# Substitutions in a minibinder against an actinomycete AMP-binding enzyme

The target is an AMP-binding enzyme from Actinomycetes, and the sequence used here may cover just one domain.

Target sequence: MVHLGRLDHQVKVRGYRVELGEIEAALRAHPGVVDAVVLAIPGDDGEVELVAACTGEVGDTDEVLTALSARLPAYMVPRTVAAFDLLPLNQNGKVDRKALGATLAGAVR

The binder is a helical miniprotein of 71 residues.

Starting sequence: SLSLEEAKRRLKEEFRRYRKYFPGISEEDFERIIENPEAFIIFVAFYYEEASEEMRRLMRMILAAYRRLRQ

Folding the sequences together gives this model.
């Protein structure tokens, strides 16, 4: 069972229990990254794929992924890093769903 | 198999049907989100578990297609 959007801290990736907060901390340690959220989506063949959304002056997201690969086991490295100007968070640090749509739609305008 | 464009069309129909579960996202916004792979990936990450089974299926199909295009 993949627990997307409802897991605050842990998911299972290829049989390993992964702490999303550890990956988020590694992202926030990268130069230019201000905030980061790591999430799971359905991948190929019933596997889980990790994705990251981050803010700050991130530059080339491929360089972010390369840096993570040097620091983390392969199963913890997100497949995708998407950079945004901001991520709308509510009081509890979770994404503000009412604002999220506009943020995502605005990124493509 | 279902084409990418047909999967997108059907996902937009499902979005309209279940619109109340997506406060703050207009149909116009959703159309833009679907057409941007990075935006769509993040949308799925936040909404997949709350989506209907048909929406989840369509989301998986579109994600798989976008993965092939990223090569």

The site on the target combines a largely hydrophobic sheet surface, including L39, I41, V51 and F84, with a helix carrying L100, L104 and V108. Charged target residues such as D44, R79 and R97 lie around it. The binder's third helix supplies much of the contact, with its second and fourth helices alongside.

All structures and outcomes here come from prediction, and no affinity is measured. Each mutant is compared with the parent sequence, meaning the best design up to that point. Substitutions always refer to the binder.

## I25F and E49G

Binder loop residue I25 rests against target G101, while E49 in the third helix touches target L4. With both replaced, computed binding stays about level, and the parent sequence is kept. F25 reaches target L100 as well as G101, whereas G49 makes no lasting contact. Both changes may be tolerated, or they may offset each other.

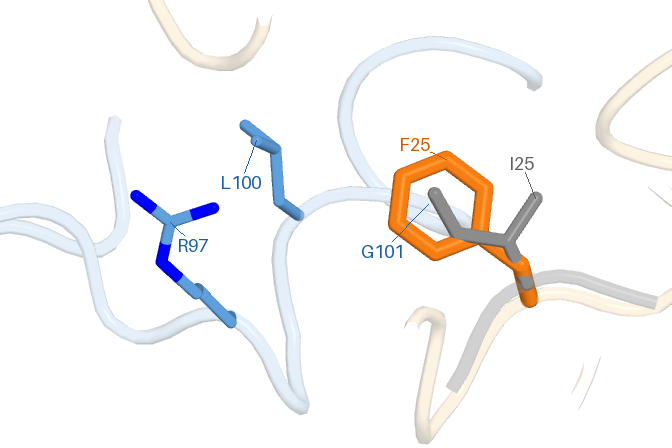
I25F near target R97, L100 and G101, with the old side chain in gray, the new one in orange and target residues in blue. Only one of the repeated predictions is pictured each time, with dashes for its possible hydrogen bonds; only those that persist from model to model count as bonds in the text.

## A45R

A45, in the binder's third helix, lies against target L39 and forms a backbone hydrogen bond with target G5. Arginine here sends computed binding sharply down and is discarded. The complex cannot be placed reliably, so there are no new contacts to read. A long, charged side chain probably cannot fit so close to the hydrophobic sheet.

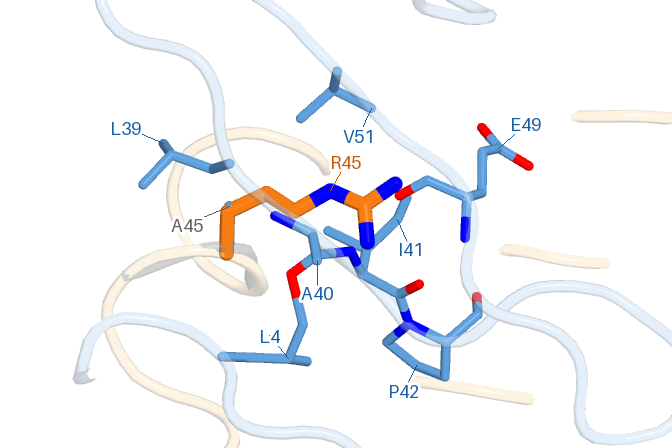
A45R laid onto the parent's pose, near target L39, A40, I41 and V51.

## F46V and R60Q

Binder F46 nestles among target L39, V95 and L100 and makes a backbone hydrogen bond to R97. R60, in the fourth helix, touches target P42. Computed binding hardly moves, and neither substitution is retained. V46 gives up L39 but keeps the other partners and the hydrogen bond, while Q60 still meets P42. A smaller hydrophobic residue at 46 seems to preserve enough of the fit.

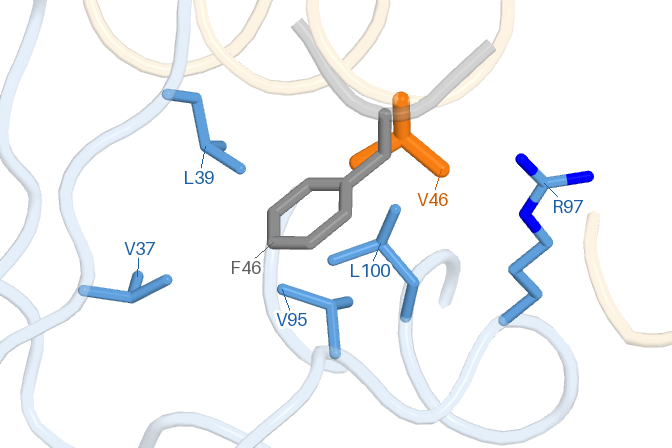
F46V beside target V37, L39, V95, R97 and L100.

## R32E and A39Y

R32 in the binder's second helix touches target V108, and A39 in its third touches target L104. The mutant shows no real change in computed binding, so the parent sequence stands. E32 stays on V108, while Y39 trades L104 for target F84, A107 and V108. There appears to be room for a large side chain at 39, though its effect cannot be separated from the charge reversal.

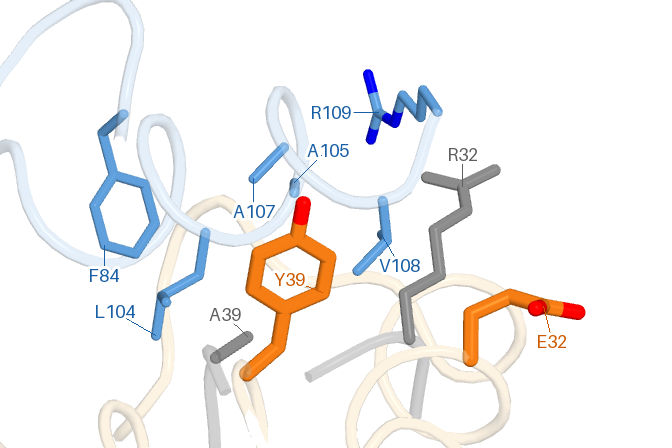
A39Y and R32E near target F84, L104, A107 and V108.

## A45W and F46N

These substitutions replace binder A45, next to target L39, and F46, which contacts target L39, V95 and L100. Computed binding falls steeply, and the pair is rejected. No dependable arrangement of the complex emerges. Tryptophan may be too bulky, and asparagine may be too polar for its surroundings, but either could be responsible.

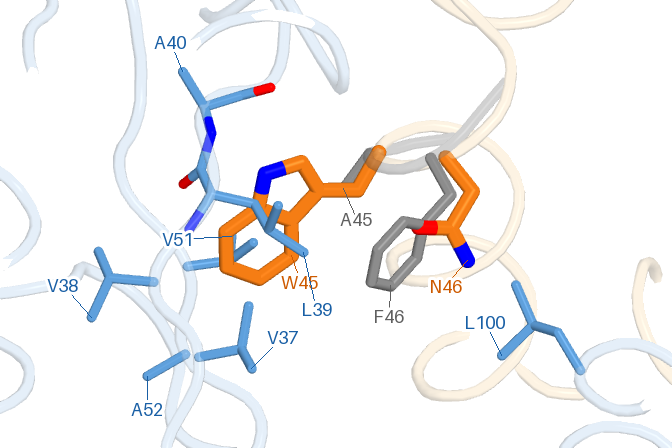
A45W and F46N laid onto the parent's pose, near target V37, L39, V51 and L100.

## A39L and I41E

Binder A39 touches target L104, and binder I41, in the same helix, leans on target V51. Computed binding goes up, making this mutant the parent sequence.

Binder L39 now sits against target F84 and A107. E41 keeps V51, adds contact with target I41, forms a salt bridge with R79 and hydrogen-bonds to T80. Leucine plausibly fills hydrophobic space, while glutamate lays its carbon chain on the sheet and finds polar partners for its tip. This mutant alone cannot divide the credit.

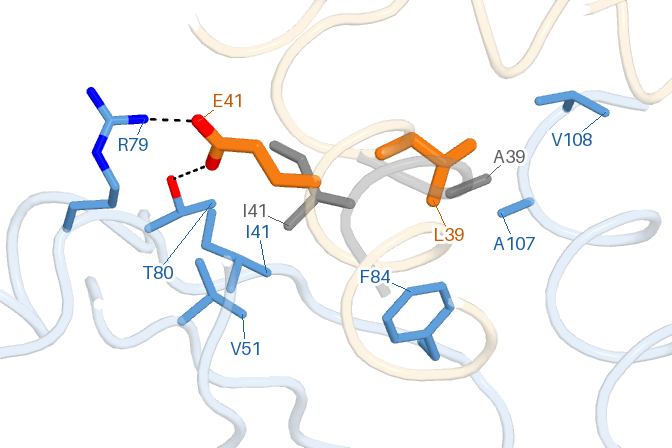
I41E and A39L among target I41, V51, R79, T80, F84 and A107.

## Y21M and G24M

Y21, in the binder's first helix, has no persistent target contact, and loop residue G24 only grazes target G101, A102, A105 and R109. Computed binding is essentially unchanged, and the methionines are not kept. M21 also makes no lasting contact. M24 settles on target G101 and A102, but binder I25 loses target L104, so contacts may simply be exchanged at the rim.

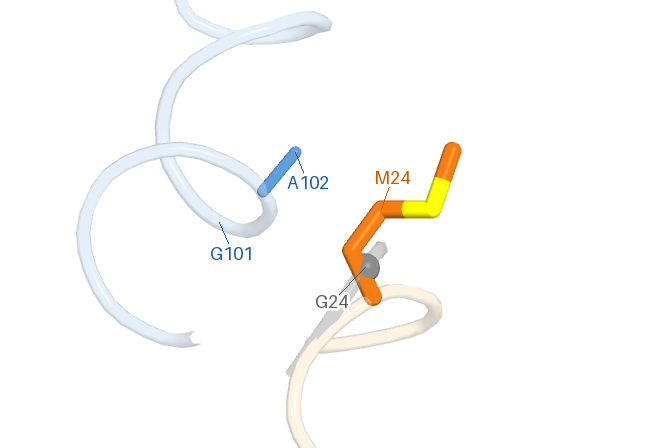
G24M next to target G101 and A102.

## E41L and Y48E

Binder E41 pairs with target R79 and T80 while touching I41 and V51, and binder Y48 rests on target P42. Down goes computed binding, leaving the parent sequence in place. L41 contacts target I41, E49, V51 and T80 but cannot make the salt bridge or side-chain hydrogen bond. E48 only brushes P42, which binder R60 and L63 also release. Both losses could contribute.

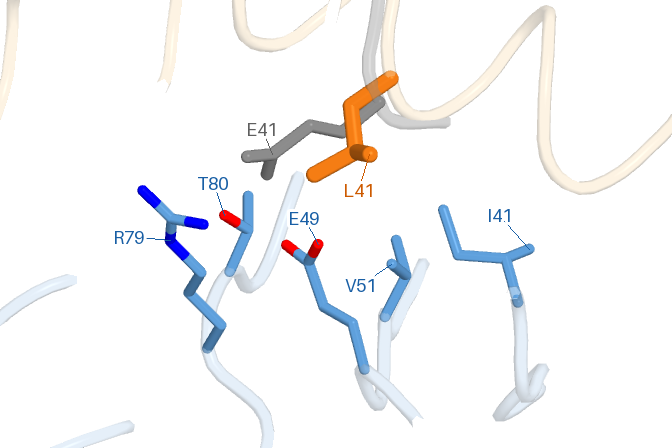
E41L among target I41, E49, V51, R79 and T80.

## R32N

Binder R32 lies against target V108, near the end of the target helix. Asparagine raises computed binding and joins A39L and I41E in the parent sequence. N32 touches the same valine, so the contacts do not explain the gain.

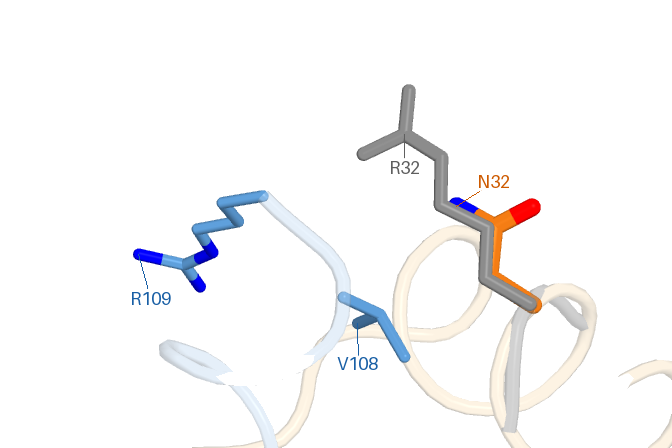
R32N beside target V108 and R109.

## I42L

I42, in the binder's third helix, fits against target V51, A82 and F84. Changing it to leucine brings a large drop in computed binding, and isoleucine stays. Of those partners, L42 keeps only F84. The two residues have the same size but branch at different carbons, which suggests that this spot selects for shape as well as hydrophobicity.

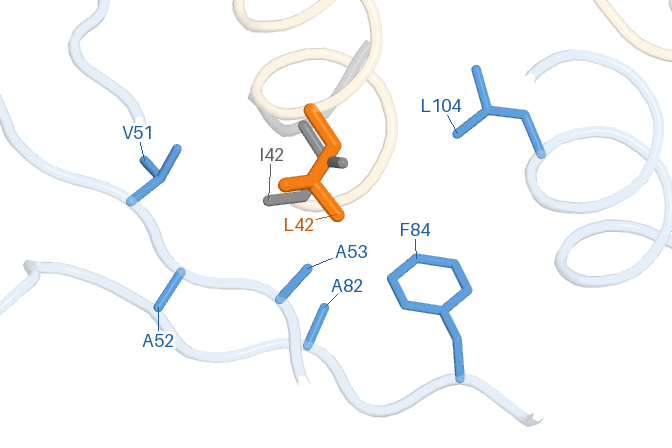
I42L near target V51, A82, F84 and L104.

## A45I

The methyl group of binder A45 sits by target L39. With isoleucine in its place, computed binding goes far down and the mutant is set aside. I45 reaches target V37, V51 and A53, but binder I25, E38 and E41 lose contacts with target L104, T80 and I41, respectively. Extra bulk probably shifts the helix from its seat, consistent with the arginine and tryptophan mutants.

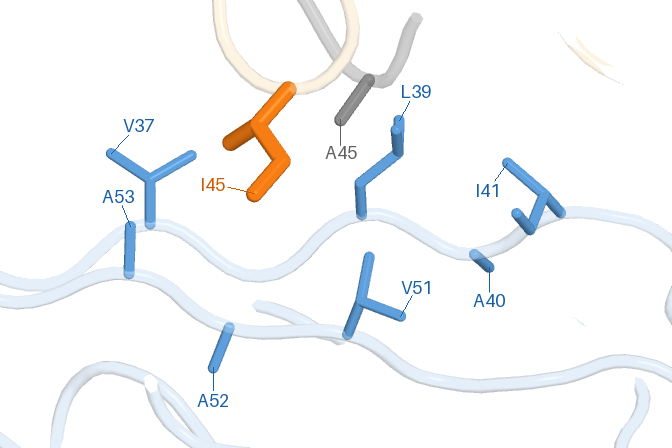
A45I against target V37, L39, V51 and A53.

## I25V and V44F

Binder I25 touches target G101 and L104, and V44 in the third helix touches target I41. The pair lowers computed binding greatly and is not carried forward. V25 no longer reaches L104. F44 spreads over target I41 and P42, while binder E41 loses its salt bridge to target R79. The ring may displace the helix, although the shorter residue at 25 could share the blame.

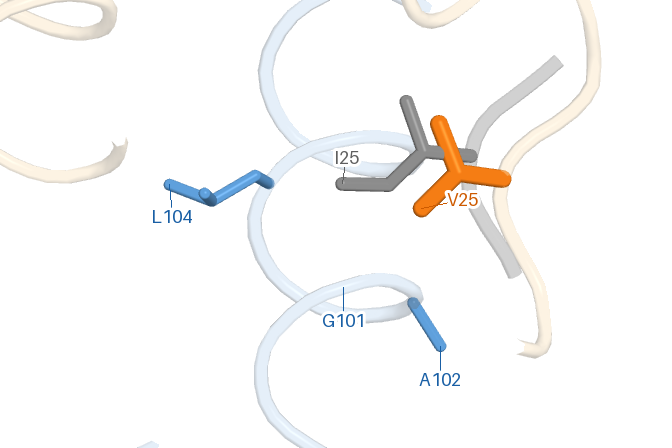
I25V near target G101, A102 and L104.

## E41L

Here the only change is to binder E41, which contacts target I41 and V51 and bonds with R79 and T80. Computed binding plunges, so glutamate remains. L41 keeps the hydrophobic partners but loses the salt bridge and hydrogen bond. With the substitution isolated, those polar interactions look like the main value of this position.

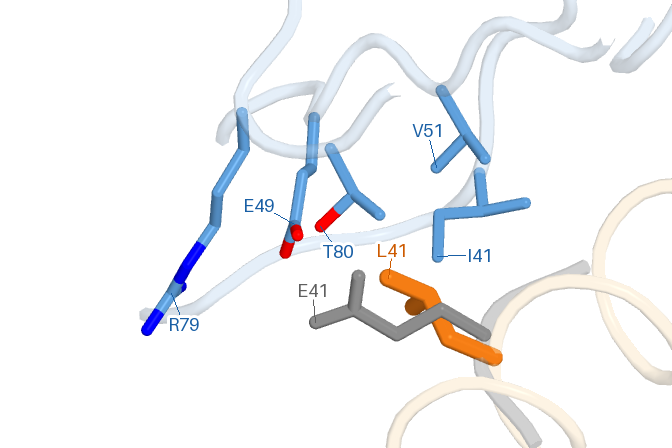
E41L beside target I41, V51, R79 and T80.

## I33T

I33, in the binder's second helix, covers target L104 and V108. Threonine takes computed binding down by a wide margin and is rejected. T33 loses V108 and scarcely reaches L104, and binder Y47 also leaves L104. A shorter, more polar side chain probably covers this hydrophobic face of the target helix poorly.

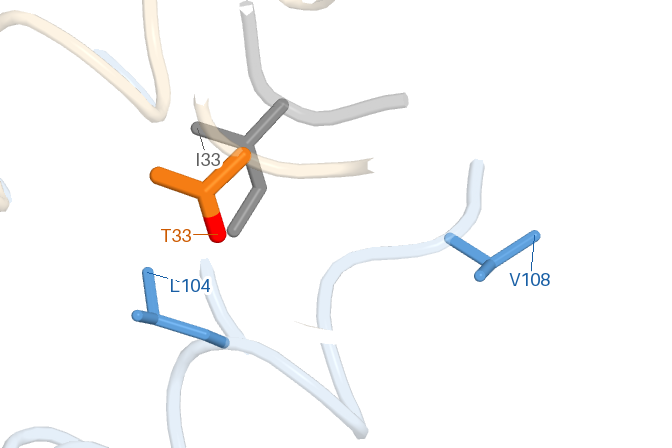
I33T facing target L104 and V108.

## Y47K

Y47, in the binder's third helix, lies across target L100 and L104. Computed binding goes down with lysine, and the parent sequence is retained. K47 holds on to L100 but loses L104 and brings a positive charge close to target R97. Repulsion and reduced hydrophobic cover are both plausible causes.

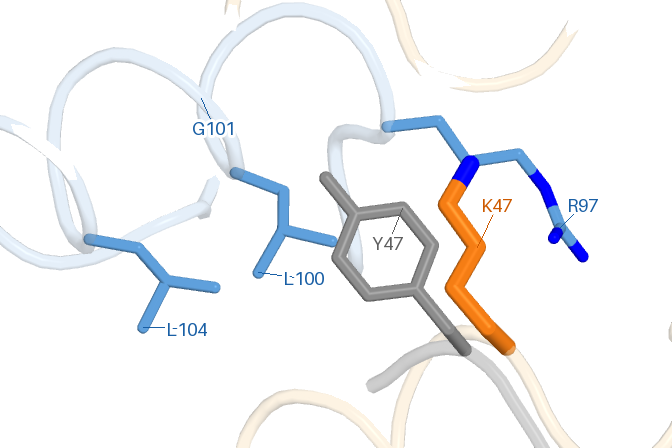
Y47K near target R97, L100 and L104.

## A45G

This substitution removes the methyl group with which binder A45 touches target L39. The result is a rise in computed binding, and glycine enters the parent sequence. G45 only skims target L39, A40 and I41, while binder I42 gains contact with target A52. Glycine usually costs helix stability, but here it may let the helix settle closer to the sheet. That would fit the drops seen with every larger residue tried.

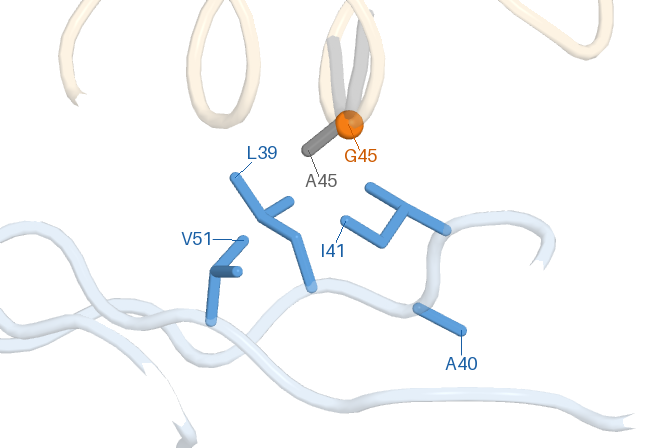
A45G over target L39, A40, I41 and V51.

## L39A

Binder L39 contacts target F84 and A107, and this substitution restores the starting alanine. Computed binding declines, so leucine is kept. A39 touches target L104 instead, while binder I33 loses target V108 and binder D29 loses a salt bridge to target R109. Leucine thus seems to contribute in its own right, probably by spanning the target's sheet and helix.

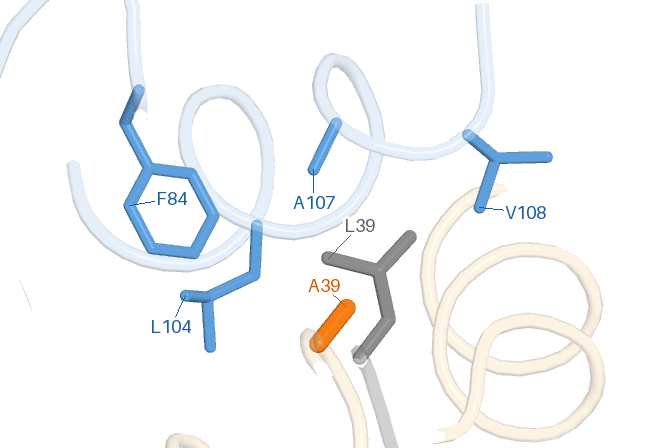
L39A among target F84, L104, A107 and V108.

## What this target wants from a binder

The best design carries R32N, A39L, I41E and A45G. Its computed binding is far above that of the starting sequence, and its interface is predicted with confidence.

Final sequence: SLSLEEAKRRLKEEFRRYRKYFPGISEEDFENIIENPELFEIFVGFYYEEASEEMRRLMRMILAAYRRLRQ

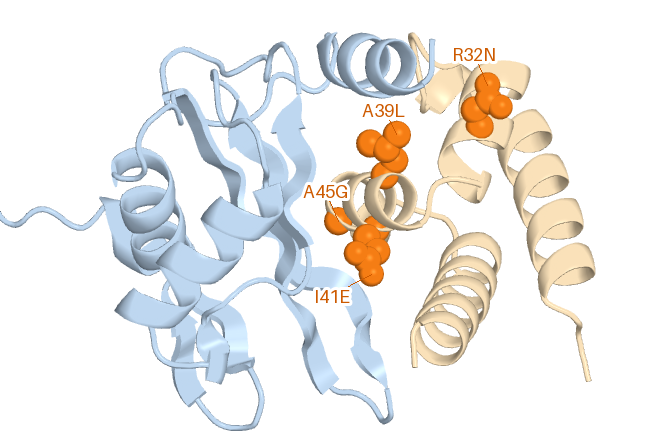
The final complex, with the target in pale blue, the binder in pale orange and the side chains that differ from the start as orange spheres.

The predictions favor a third helix that lies close against the target's sheet. Binder position 45 does best as glycine, and 42 prefers isoleucine to leucine for the surface formed by target V51, A82 and F84. Position 41 favors glutamate, which pairs with target R79 and T80. Leucine at 39 outperforms alanine, reaching target F84 and A107.

Along the target helix, the predictions favor hydrophobic cover, with binder I33 on L104 and V108 and binder Y47 on L100 and L104. Asparagine is preferred to arginine at binder position 32, for reasons the contacts leave open. Binder F46 sits in a hydrophobic patch where valine also seems acceptable. Binder positions 21, 24, 49 and 60 appear more forgiving, though each is tested only as part of a pair.

The predictions disfavor bulk at binder position 45, altered branching at 42, loss of the carboxylate at 41, a small polar residue at 33 and a positive charge at 47, beside target R97. New hydrophobic contacts need not raise computed binding, especially when they come at the cost of those already holding the helix in place.